The target was a KEOPS complex subunit from Candidatus Bathyarchaeota: MKVEGKIEVKFRDGRVAEAVVRAVSPDNKPAPEGVTVETWRSRRKLLGLIKCSRGVETFLSTLDDLLSSVQTAERALEMLKGEARKG

The starting design was a minibinder of 71 residues: DEVEVEVERLPSGATVVRLTAPGKPPAYIVDPGEPVDLTIEVSVDGEPILVFAFNWSDEDDKVELIREVLQ

Computed backbone of the complex, before any changes:
Amino acid sequence: MKVEGKIEVKFRDGRVAEAVVRAVSPDNKPAPEGVTVETWRSRRKLLGLIKCSRGVETFLSTLDDLLSSVQTAERALEMLKGEARKG
Amino acid sequence: DEVEVEVERLPSGATVVRLTAPGKPPAYIVDPGEPVDLTIEVSVDGEPILVFAFNWSDEDDKVELIREVLQ
């Protein structure tokens, strides 16, 4: 059984979208065996594709991780806009 | 006659669309009744089953909702 998820996230501008895609890139997070995660930017959107041959629960866990990582990256970017260095 | 579409508007303002076809599991689309910035489409063995639309600001457990439909 193969489960696939297509994700689209809209951001307020393309710089945010690009930075989030970089932060959640699969190159920085090895995927489990039987799971493929791809992310890229199109204009102001993050596009994601999860392919899982390990079953529904593994797909859902992978999806949850991706969504959480996107939120975390966006929040971190807000901190950087405010000058991440203290002072 | 191949696909039956049912649409239900809940008192909360959300819209639930149920798609039913002979020999296939039901597919659901849940529209929370507000503009959205997150869309998730789930397919099993090449067949689209579920399309969710959310806003990031929602406190809903998006994955749990998807799990419930898939199981």
């Amino acid at each position: 059984m193969k489960v696939e998820g297509k994700i689209e996230v809209k951001f307020r501008d393309g710089r945010v979208a690009e930075a989030v895609v970089r932060a959640v890139s699969p190159d920085n997070k090895p995927a489990p065996e039987g799971v493929t995660v791809e992310t890229w930017r199109s204009r102001r959107k993050l596009l994601g594709l999860i392919k899982c041959s390990r079953g529904v629960e593994t797909f859902l866990s992978t999806l949850d991780d991706l969504l959480s990582s996107v939120q975390t990256a966006e929040r971190a970017l807000e901190m950087l806009k405010g000058e991440a260095r203290k002072g | 006659d191949e696909v039956e579409v049912e649409v239900e508007r809940l008192p909360s303002g959300a819209t639930v669309v149920r798609l039913t076809a002979p020999g296939k599991p039901p597919a659901y689309i849940v529209d929370p009744g507000e503009p959205v910035d997150l869309t998730i489409e789930v397919s099993v063995d090449g067949e689209p089953i579920l399309v969710f639309a959310f806003n990031w600001s929602d406190e809903d457990d998006k994955v749990e909702l998807i799990r419930e439909v898939l199981q």

The site consisted of an exposed strand edge and a neighboring helical surface. The binder's fourth strand paired with that edge, its Asp37, Thr39, Glu41 and Ser43 forming backbone hydrogen bonds with target Lys10, Glu8, Lys6 and Glu4, respectively. Between them, binder Ile40 lay against target Ile7 and Leu63, and binder Val42 against target Phe59. Binder Trp56 reached from a loop to target Val9, Leu67, Val70 and Gln71, while the binder's helix covered target Leu60 and supplied Arg67 for a salt bridge with target Glu57.

All structures and effects on binding described here were computed, and none was tested by experiment. Each variant was compared with its parent, the best design up to that point, and all mutations were in the binder.

Mutation of leucine 65 to phenylalanine left predicted binding essentially unchanged. Neither side chain made steady contact with the target from this helix position, so the aromatic ring apparently had little to offer. Leucine was retained.

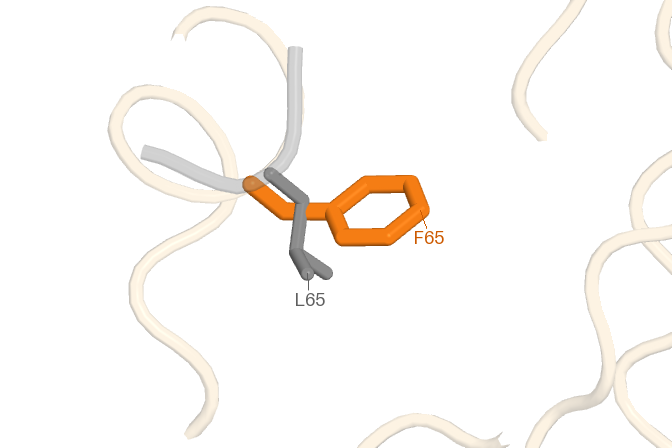
Leucine 65 to phenylalanine, with the old side chain gray and the new one orange; target residues, blue in close-ups, are too distant to appear here. Each close-up shows one of several predicted models, with close polar atoms joined by dashes; a bond that most other predictions lack is treated as absent in the text.

Changing alanine 14 to arginine was predicted to strengthen binding greatly. This residue, in the second strand, had no lasting target contact before or after, but elsewhere binder Trp56 gained a hydrogen bond to target Glu74. The long, charged side chain may have acted indirectly, through the binder's fold or its placement on the target. This variant became the parent.

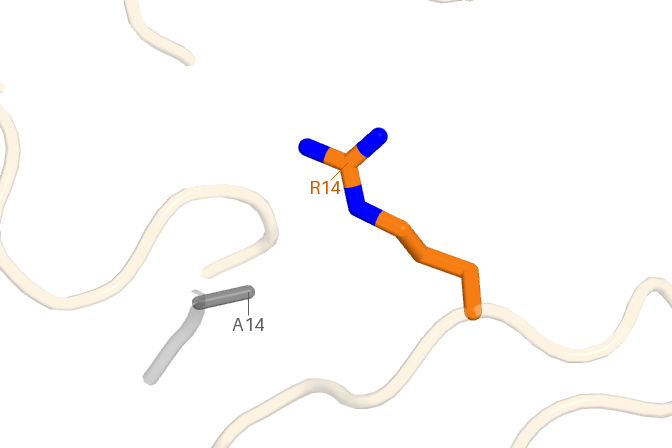
Alanine 14 to arginine, with the old binder superimposed on the new pose and no target residue in range.

A variant combining valine 30 to isoleucine, threonine 39 to aspartate and lysine 62 to isoleucine had much weaker predicted binding. Binder Thr39 had hydrogen-bonded to target Glu8 through both backbone and side chain. Aspartate kept only the backbone bond and placed a negative charge beside the glutamate. Ile62 lost the lysine's packing against target Leu67, while position 30 stayed off the interface. Among other shifts, the bond from binder Trp56 to target Glu74 disappeared. Charge repulsion plausibly contributed, although no mutation was tested alone, and all three were discarded.

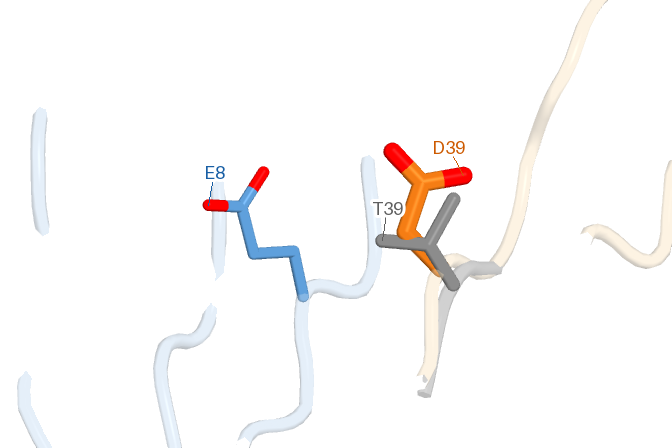
Threonine 39 to aspartate, beside target Glu8.

Predicted binding improved when glycine 33 to proline, glutamate 34 to proline and serine 43 to arginine were introduced together. The prolines lay in a loop clear of the target and may have stiffened it. Arg43 preserved the serine's backbone bond to target Glu4, and its charge might have suited that acidic neighbor, although no salt bridge appeared. Binder Asp45 regained packing against target Met1, while binder Ile66 lost contact with target Leu60. The benefit could not be assigned to one mutation, and all three passed into the new parent.

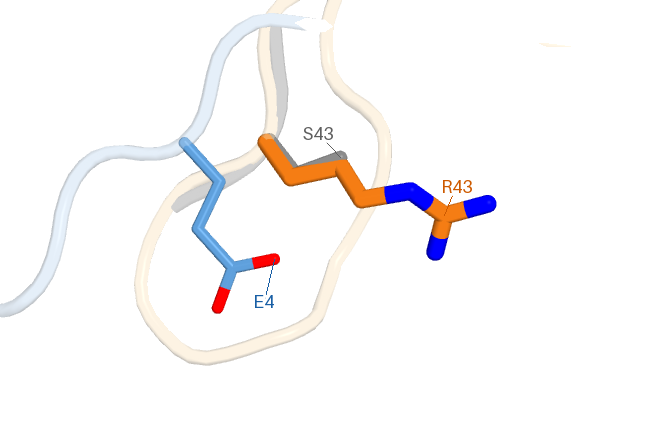
Serine 43 to arginine, beside target Glu4.

Mutating threonine 39 to histidine was predicted to weaken binding sharply. The backbone bond to target Glu8 survived, so lost pairing was not the explanation. Threonine branches at its beta carbon and favors extended strands, a property that neither histidine nor the earlier aspartate shared. The parent kept Thr39.

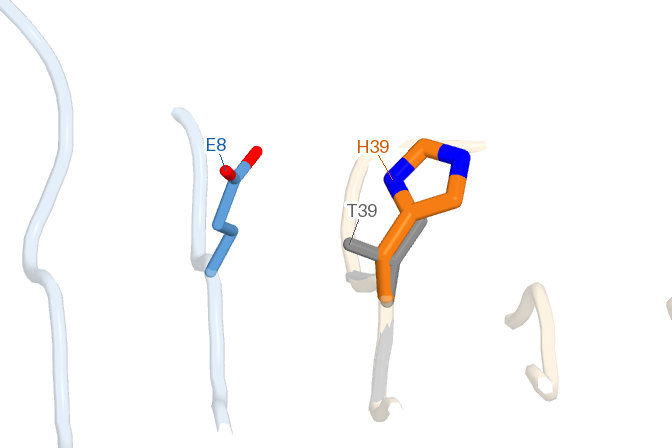
Threonine 39 to histidine, with target Glu8.

The mutation of alanine 53 to tryptophan was predicted to destabilize the complex substantially and was dropped. Neither residue engaged the target from this position in the fifth strand. The bulky indole may have fitted poorly within the binder where a methyl group had been.

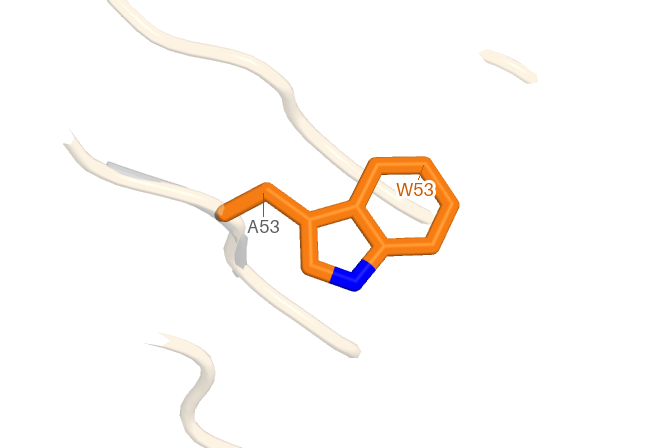
Alanine 53 to tryptophan, with no target residue near enough to draw.

With valine 36 changed to glutamate, predicted binding was greatly reduced. Both residues only grazed target Lys10 from the loop preceding the pairing strand, and the new carboxylate formed no salt bridge with it. Binder Ile66 recovered its contact with target Leu60, leaving the decline unexplained by the interface. Valine stayed.

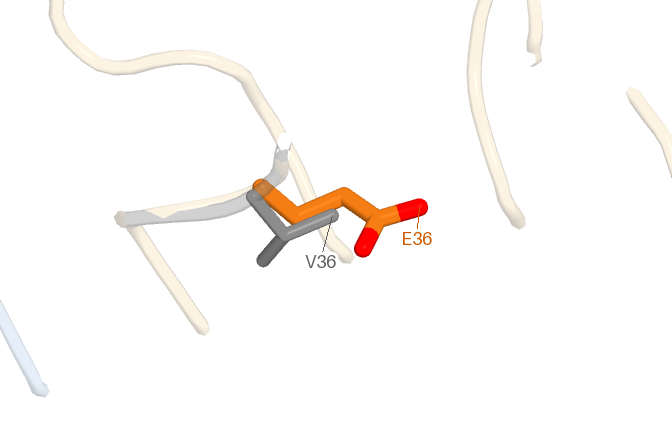
Valine 36 to glutamate, with no target residue drawn.

Glutamate 8 to phenylalanine also gave much weaker predicted binding and was set aside. This position in the binder's first strand had no steady target contact in either form. Exchanging a charge for a hydrophobic ring may have disfavored the binder's own structure.

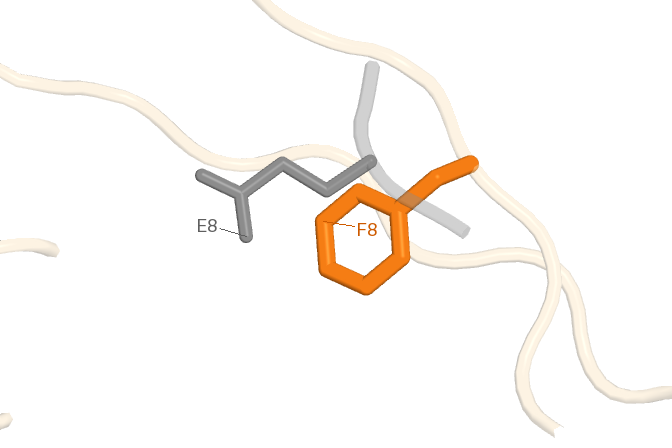
Binder glutamate 8 to phenylalanine, with no target residue in range.

Changing proline 35 to isoleucine was predicted to weaken binding markedly. Isoleucine brushed target Glu74, whereas proline had made no persistent contact. So slight a touch between a hydrocarbon and an acidic residue probably offered little in return for lost loop rigidity. Proline was kept.

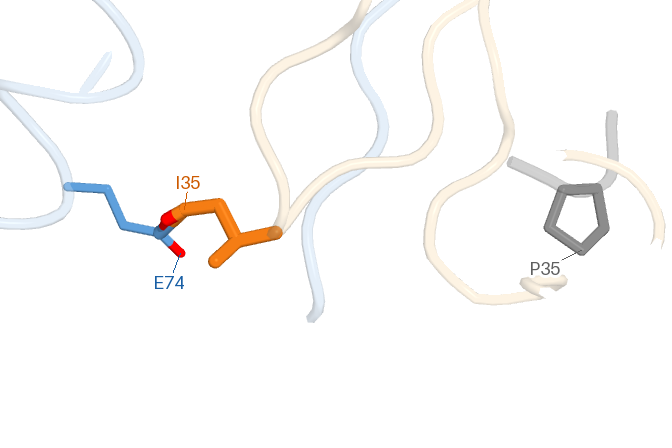
Proline 35 to isoleucine near target Glu74, with the old binder overlaid on the new pose.

Combining proline 35 to isoleucine, alanine 53 to tryptophan and phenylalanine 54 to lysine greatly reduced predicted binding. None of these loop and strand positions held a target contact before or after. The first two mutations had each been unfavorable alone, so the effect of Lys54 could not be separated. The parent was unchanged.

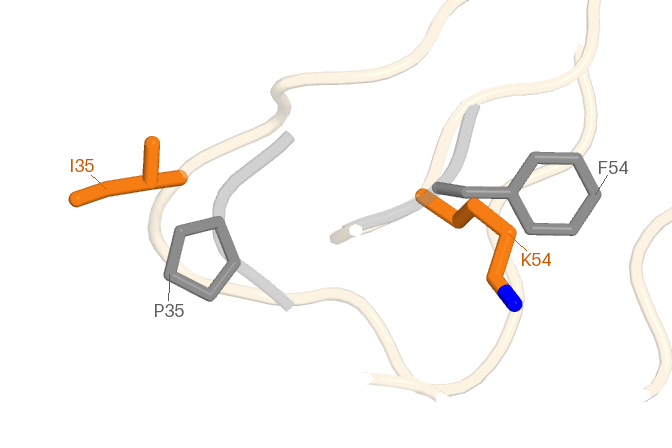
Proline 35 to isoleucine and phenylalanine 54 to lysine, with no target residue close enough to show.

Together, glutamate 8 to phenylalanine, alanine 53 to tryptophan and tryptophan 56 to phenylalanine were predicted to destabilize the complex severely. Binder Phe56 still lay against target Val9, Leu67, Val70 and Gln71, so a smaller aromatic ring could reach the same patch. The other two mutations remained off the interface, but their individual penalties could have accounted for the result. None was carried forward.

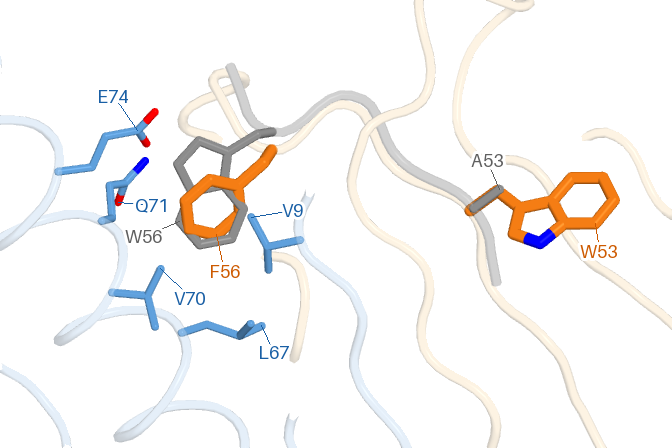
Tryptophan 56 to phenylalanine and alanine 53 to tryptophan, with target Val9, Leu67, Val70, Gln71 and Glu74.

Predicted binding was far weaker for the combination of glutamate 8 to phenylalanine, valine 30 to isoleucine and phenylalanine 54 to lysine. These strand positions made no steady target contact, yet binder Trp56 lost its packing against target Val9, as did binder Val63 against target Leu63. Changes within the fold may thus have loosened the hydrophobic interface from a distance. The variant was discarded.

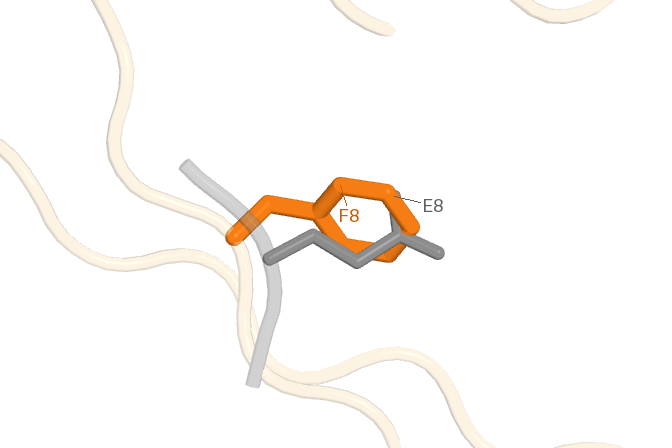
Binder glutamate 8 to phenylalanine, with the old binder aligned to the new pose and no target residue nearby.

A variant carrying aspartate 37 to glycine, valine 42 to alanine and alanine 53 to tryptophan had greatly reduced predicted binding and could not be placed reliably on the target. In the parent, Asp37 had paired with and rested against target Lys10, and Val42 had met target Phe59. Glycine could have loosened the strand and alanine left a gap, but the already unfavorable Trp53 clouded both inferences. The parent was retained.

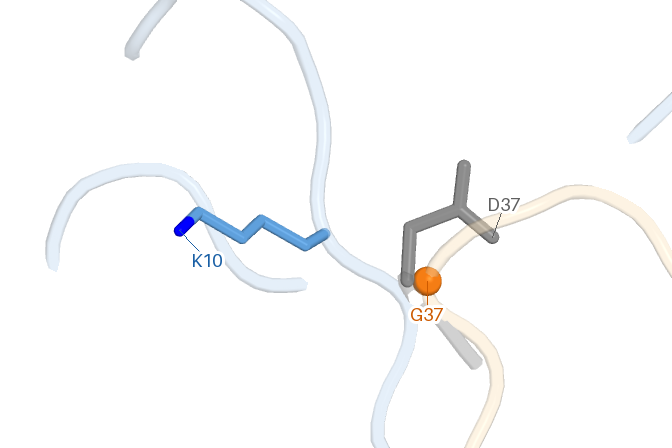
Aspartate 37 to glycine, with target Lys10.

Mutation of proline 32 to glycine was predicted to weaken binding considerably and was not adopted. Neither residue contacted the target steadily, and binder Ile66 returned to target Leu60. Glycine permits many more backbone conformations than proline, so this result, like that at position 35, suggested a benefit from a restrained loop.

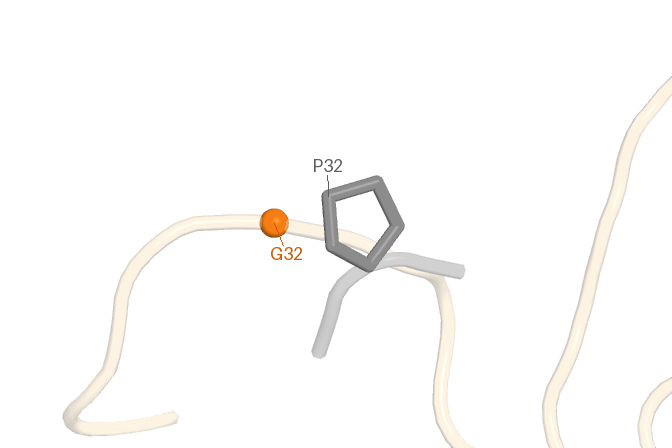
Proline 32 to glycine, with the old binder superimposed on the new pose and no target residue in view.

Aspartate 60 to glutamate made predicted binding much weaker. The mutation preserved the charge and added just one methylene group to a loop residue that lacked stable target contacts in both models. The contacts offered no explanation, and aspartate was kept.

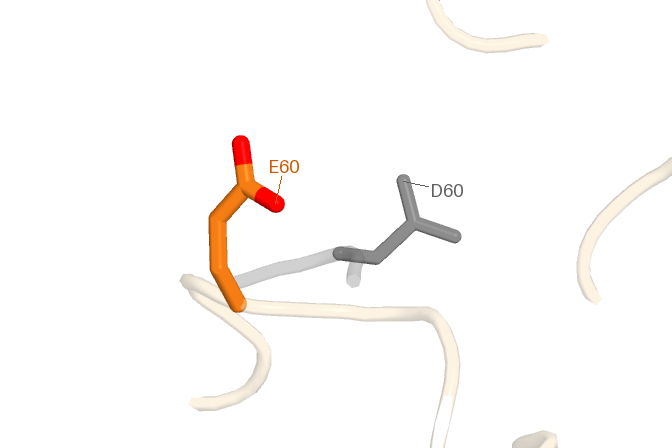
Aspartate 60 to glutamate, with the old binder overlaid on the new pose and no target residue within range.

Changing arginine 67 to tyrosine was predicted to destabilize the complex greatly, and no dependable binding arrangement emerged. From the binder's helix, arginine had formed a salt bridge with target Glu57 while lying against target Leu60. Tyrosine could supply nonpolar surface but no positive charge, which suggested that the ion pair helped position the helix. Arginine remained.

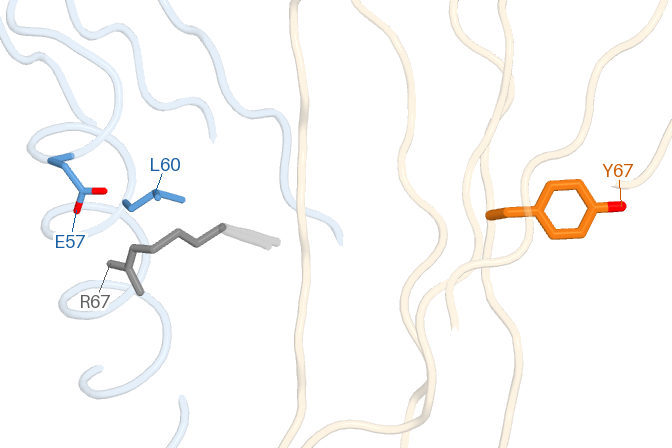
Arginine 67 to tyrosine, with the variant superimposed on the parent's pose beside target Glu57 and Leu60.

For threonine 39 to tyrosine, predicted binding was sharply reduced. As with histidine, the backbone bond to target Glu8 persisted and the ring gained no steady contact. Tyrosine is generally comfortable in strands, so threonine's compact, branched shape may have mattered more than strand preference alone. The mutation was dropped.

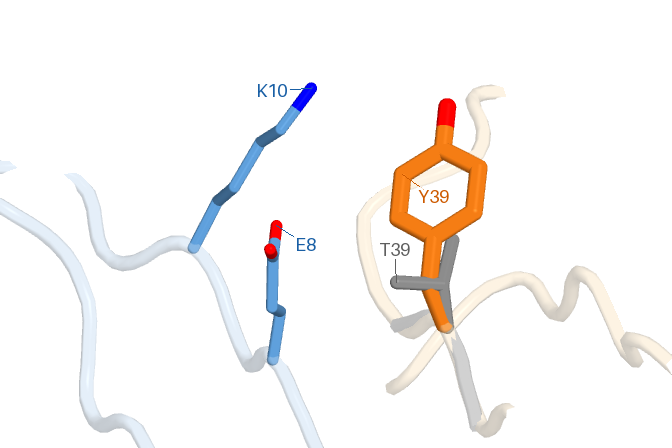
Threonine 39 to tyrosine, with target Glu8 and Lys10.

Mutating arginine 43 to isoleucine was predicted to weaken binding substantially. Isoleucine maintained the backbone bond to target Glu4 and added packing against target Glu4 and Lys6. Those charged neighbors may have been better suited by a polar side chain, such as serine or arginine, than by additional hydrophobic contact. The parent kept Arg43.

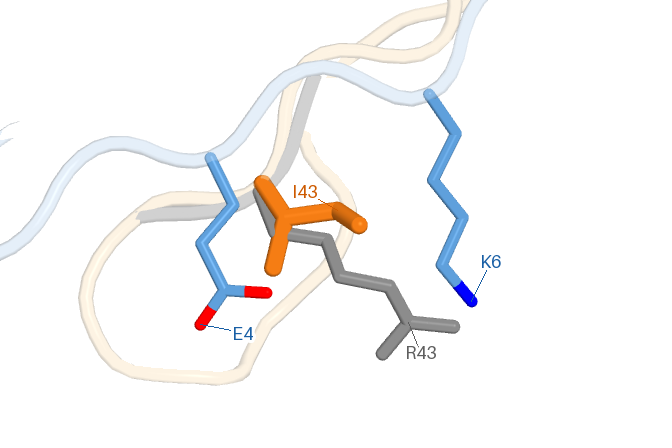
Arginine 43 to isoleucine, with target Glu4 and Lys6.

Introducing glutamate 41 to glutamine, aspartate 45 to tryptophan and tryptophan 56 to leucine gave far weaker predicted binding and left the binder's placement uncertain. In the parent, Glu41 had paired with target Lys6, Asp45 had packed against target Met1 and bonded to the backbone of target Lys2, and Trp56 had covered the patch around target Leu67. Losing the aspartate's side-chain hydrogen bond and the broad ring at 56 may have freed both ends of the interface, although the individual effects were unresolved. These mutations were rejected.

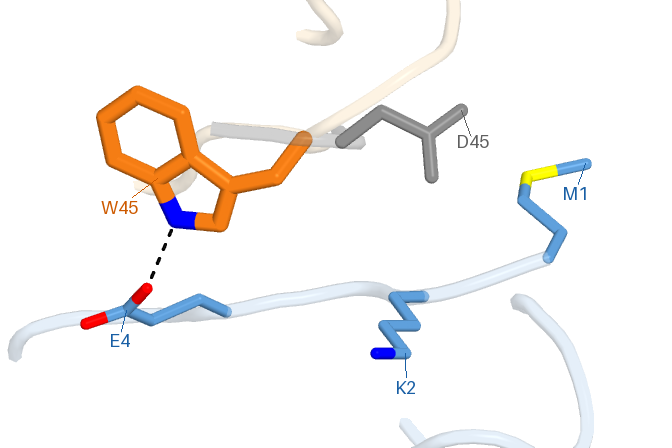
Aspartate 45 to tryptophan, with target Met1, Lys2 and Glu4.

The best design overall carried alanine 14 to arginine, glycine 33 to proline, glutamate 34 to proline and serine 43 to arginine. Its predicted binding was much stronger than that of the starting design, and its interface was modeled with confidence.

Its sequence was: DEVEVEVERLPSGRTVVRLTAPGKPPAYIVDPPPPVDLTIEVRVDGEPILVFAFNWSDEDDKVELIREVLQ

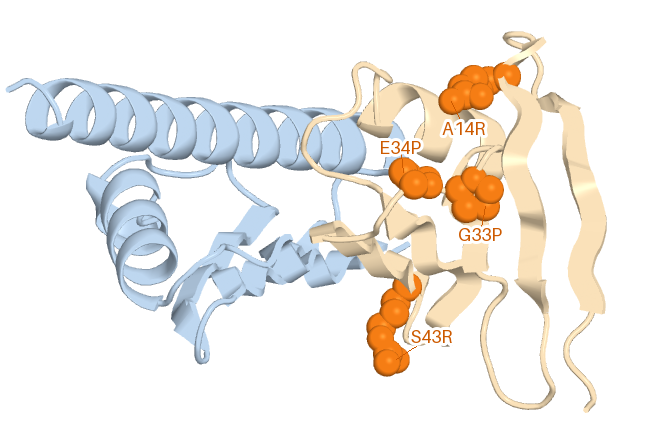
The final complex, with the target pale blue, the binder pale orange and the side chains that differ from the start shown as orange spheres.

Against this target, the predictions favored a binder strand paired through the backbones of positions 37, 39, 41 and 43, followed by Asp45 bonding to target Lys2. Threonine was preferred at 39 over aspartate, histidine or tyrosine, although aspartate was tried only in combination, and arginine was preferred at 43 over isoleucine. The alternating positions were hydrophobic, with binder Ile40 meeting target Ile7 and Leu63, Val42 meeting target Phe59, and Val44 meeting target Met1. Along the target's helical surface, the favored design placed an aromatic ring at binder position 56, a small hydrophobic side chain at 63, and an arginine at 67 opposite target Glu57.

Away from the interface, the predictions favored binder Arg14 and a proline-rich loop from 32 to 35. They disfavored replacing Pro32 or Pro35, placing large aromatic residues at binder positions 8 or 53, and introducing glutamate at 36 or 60. Added contact alone did not ensure stronger predicted binding, and a position was not safe to mutate merely because it did not touch the target.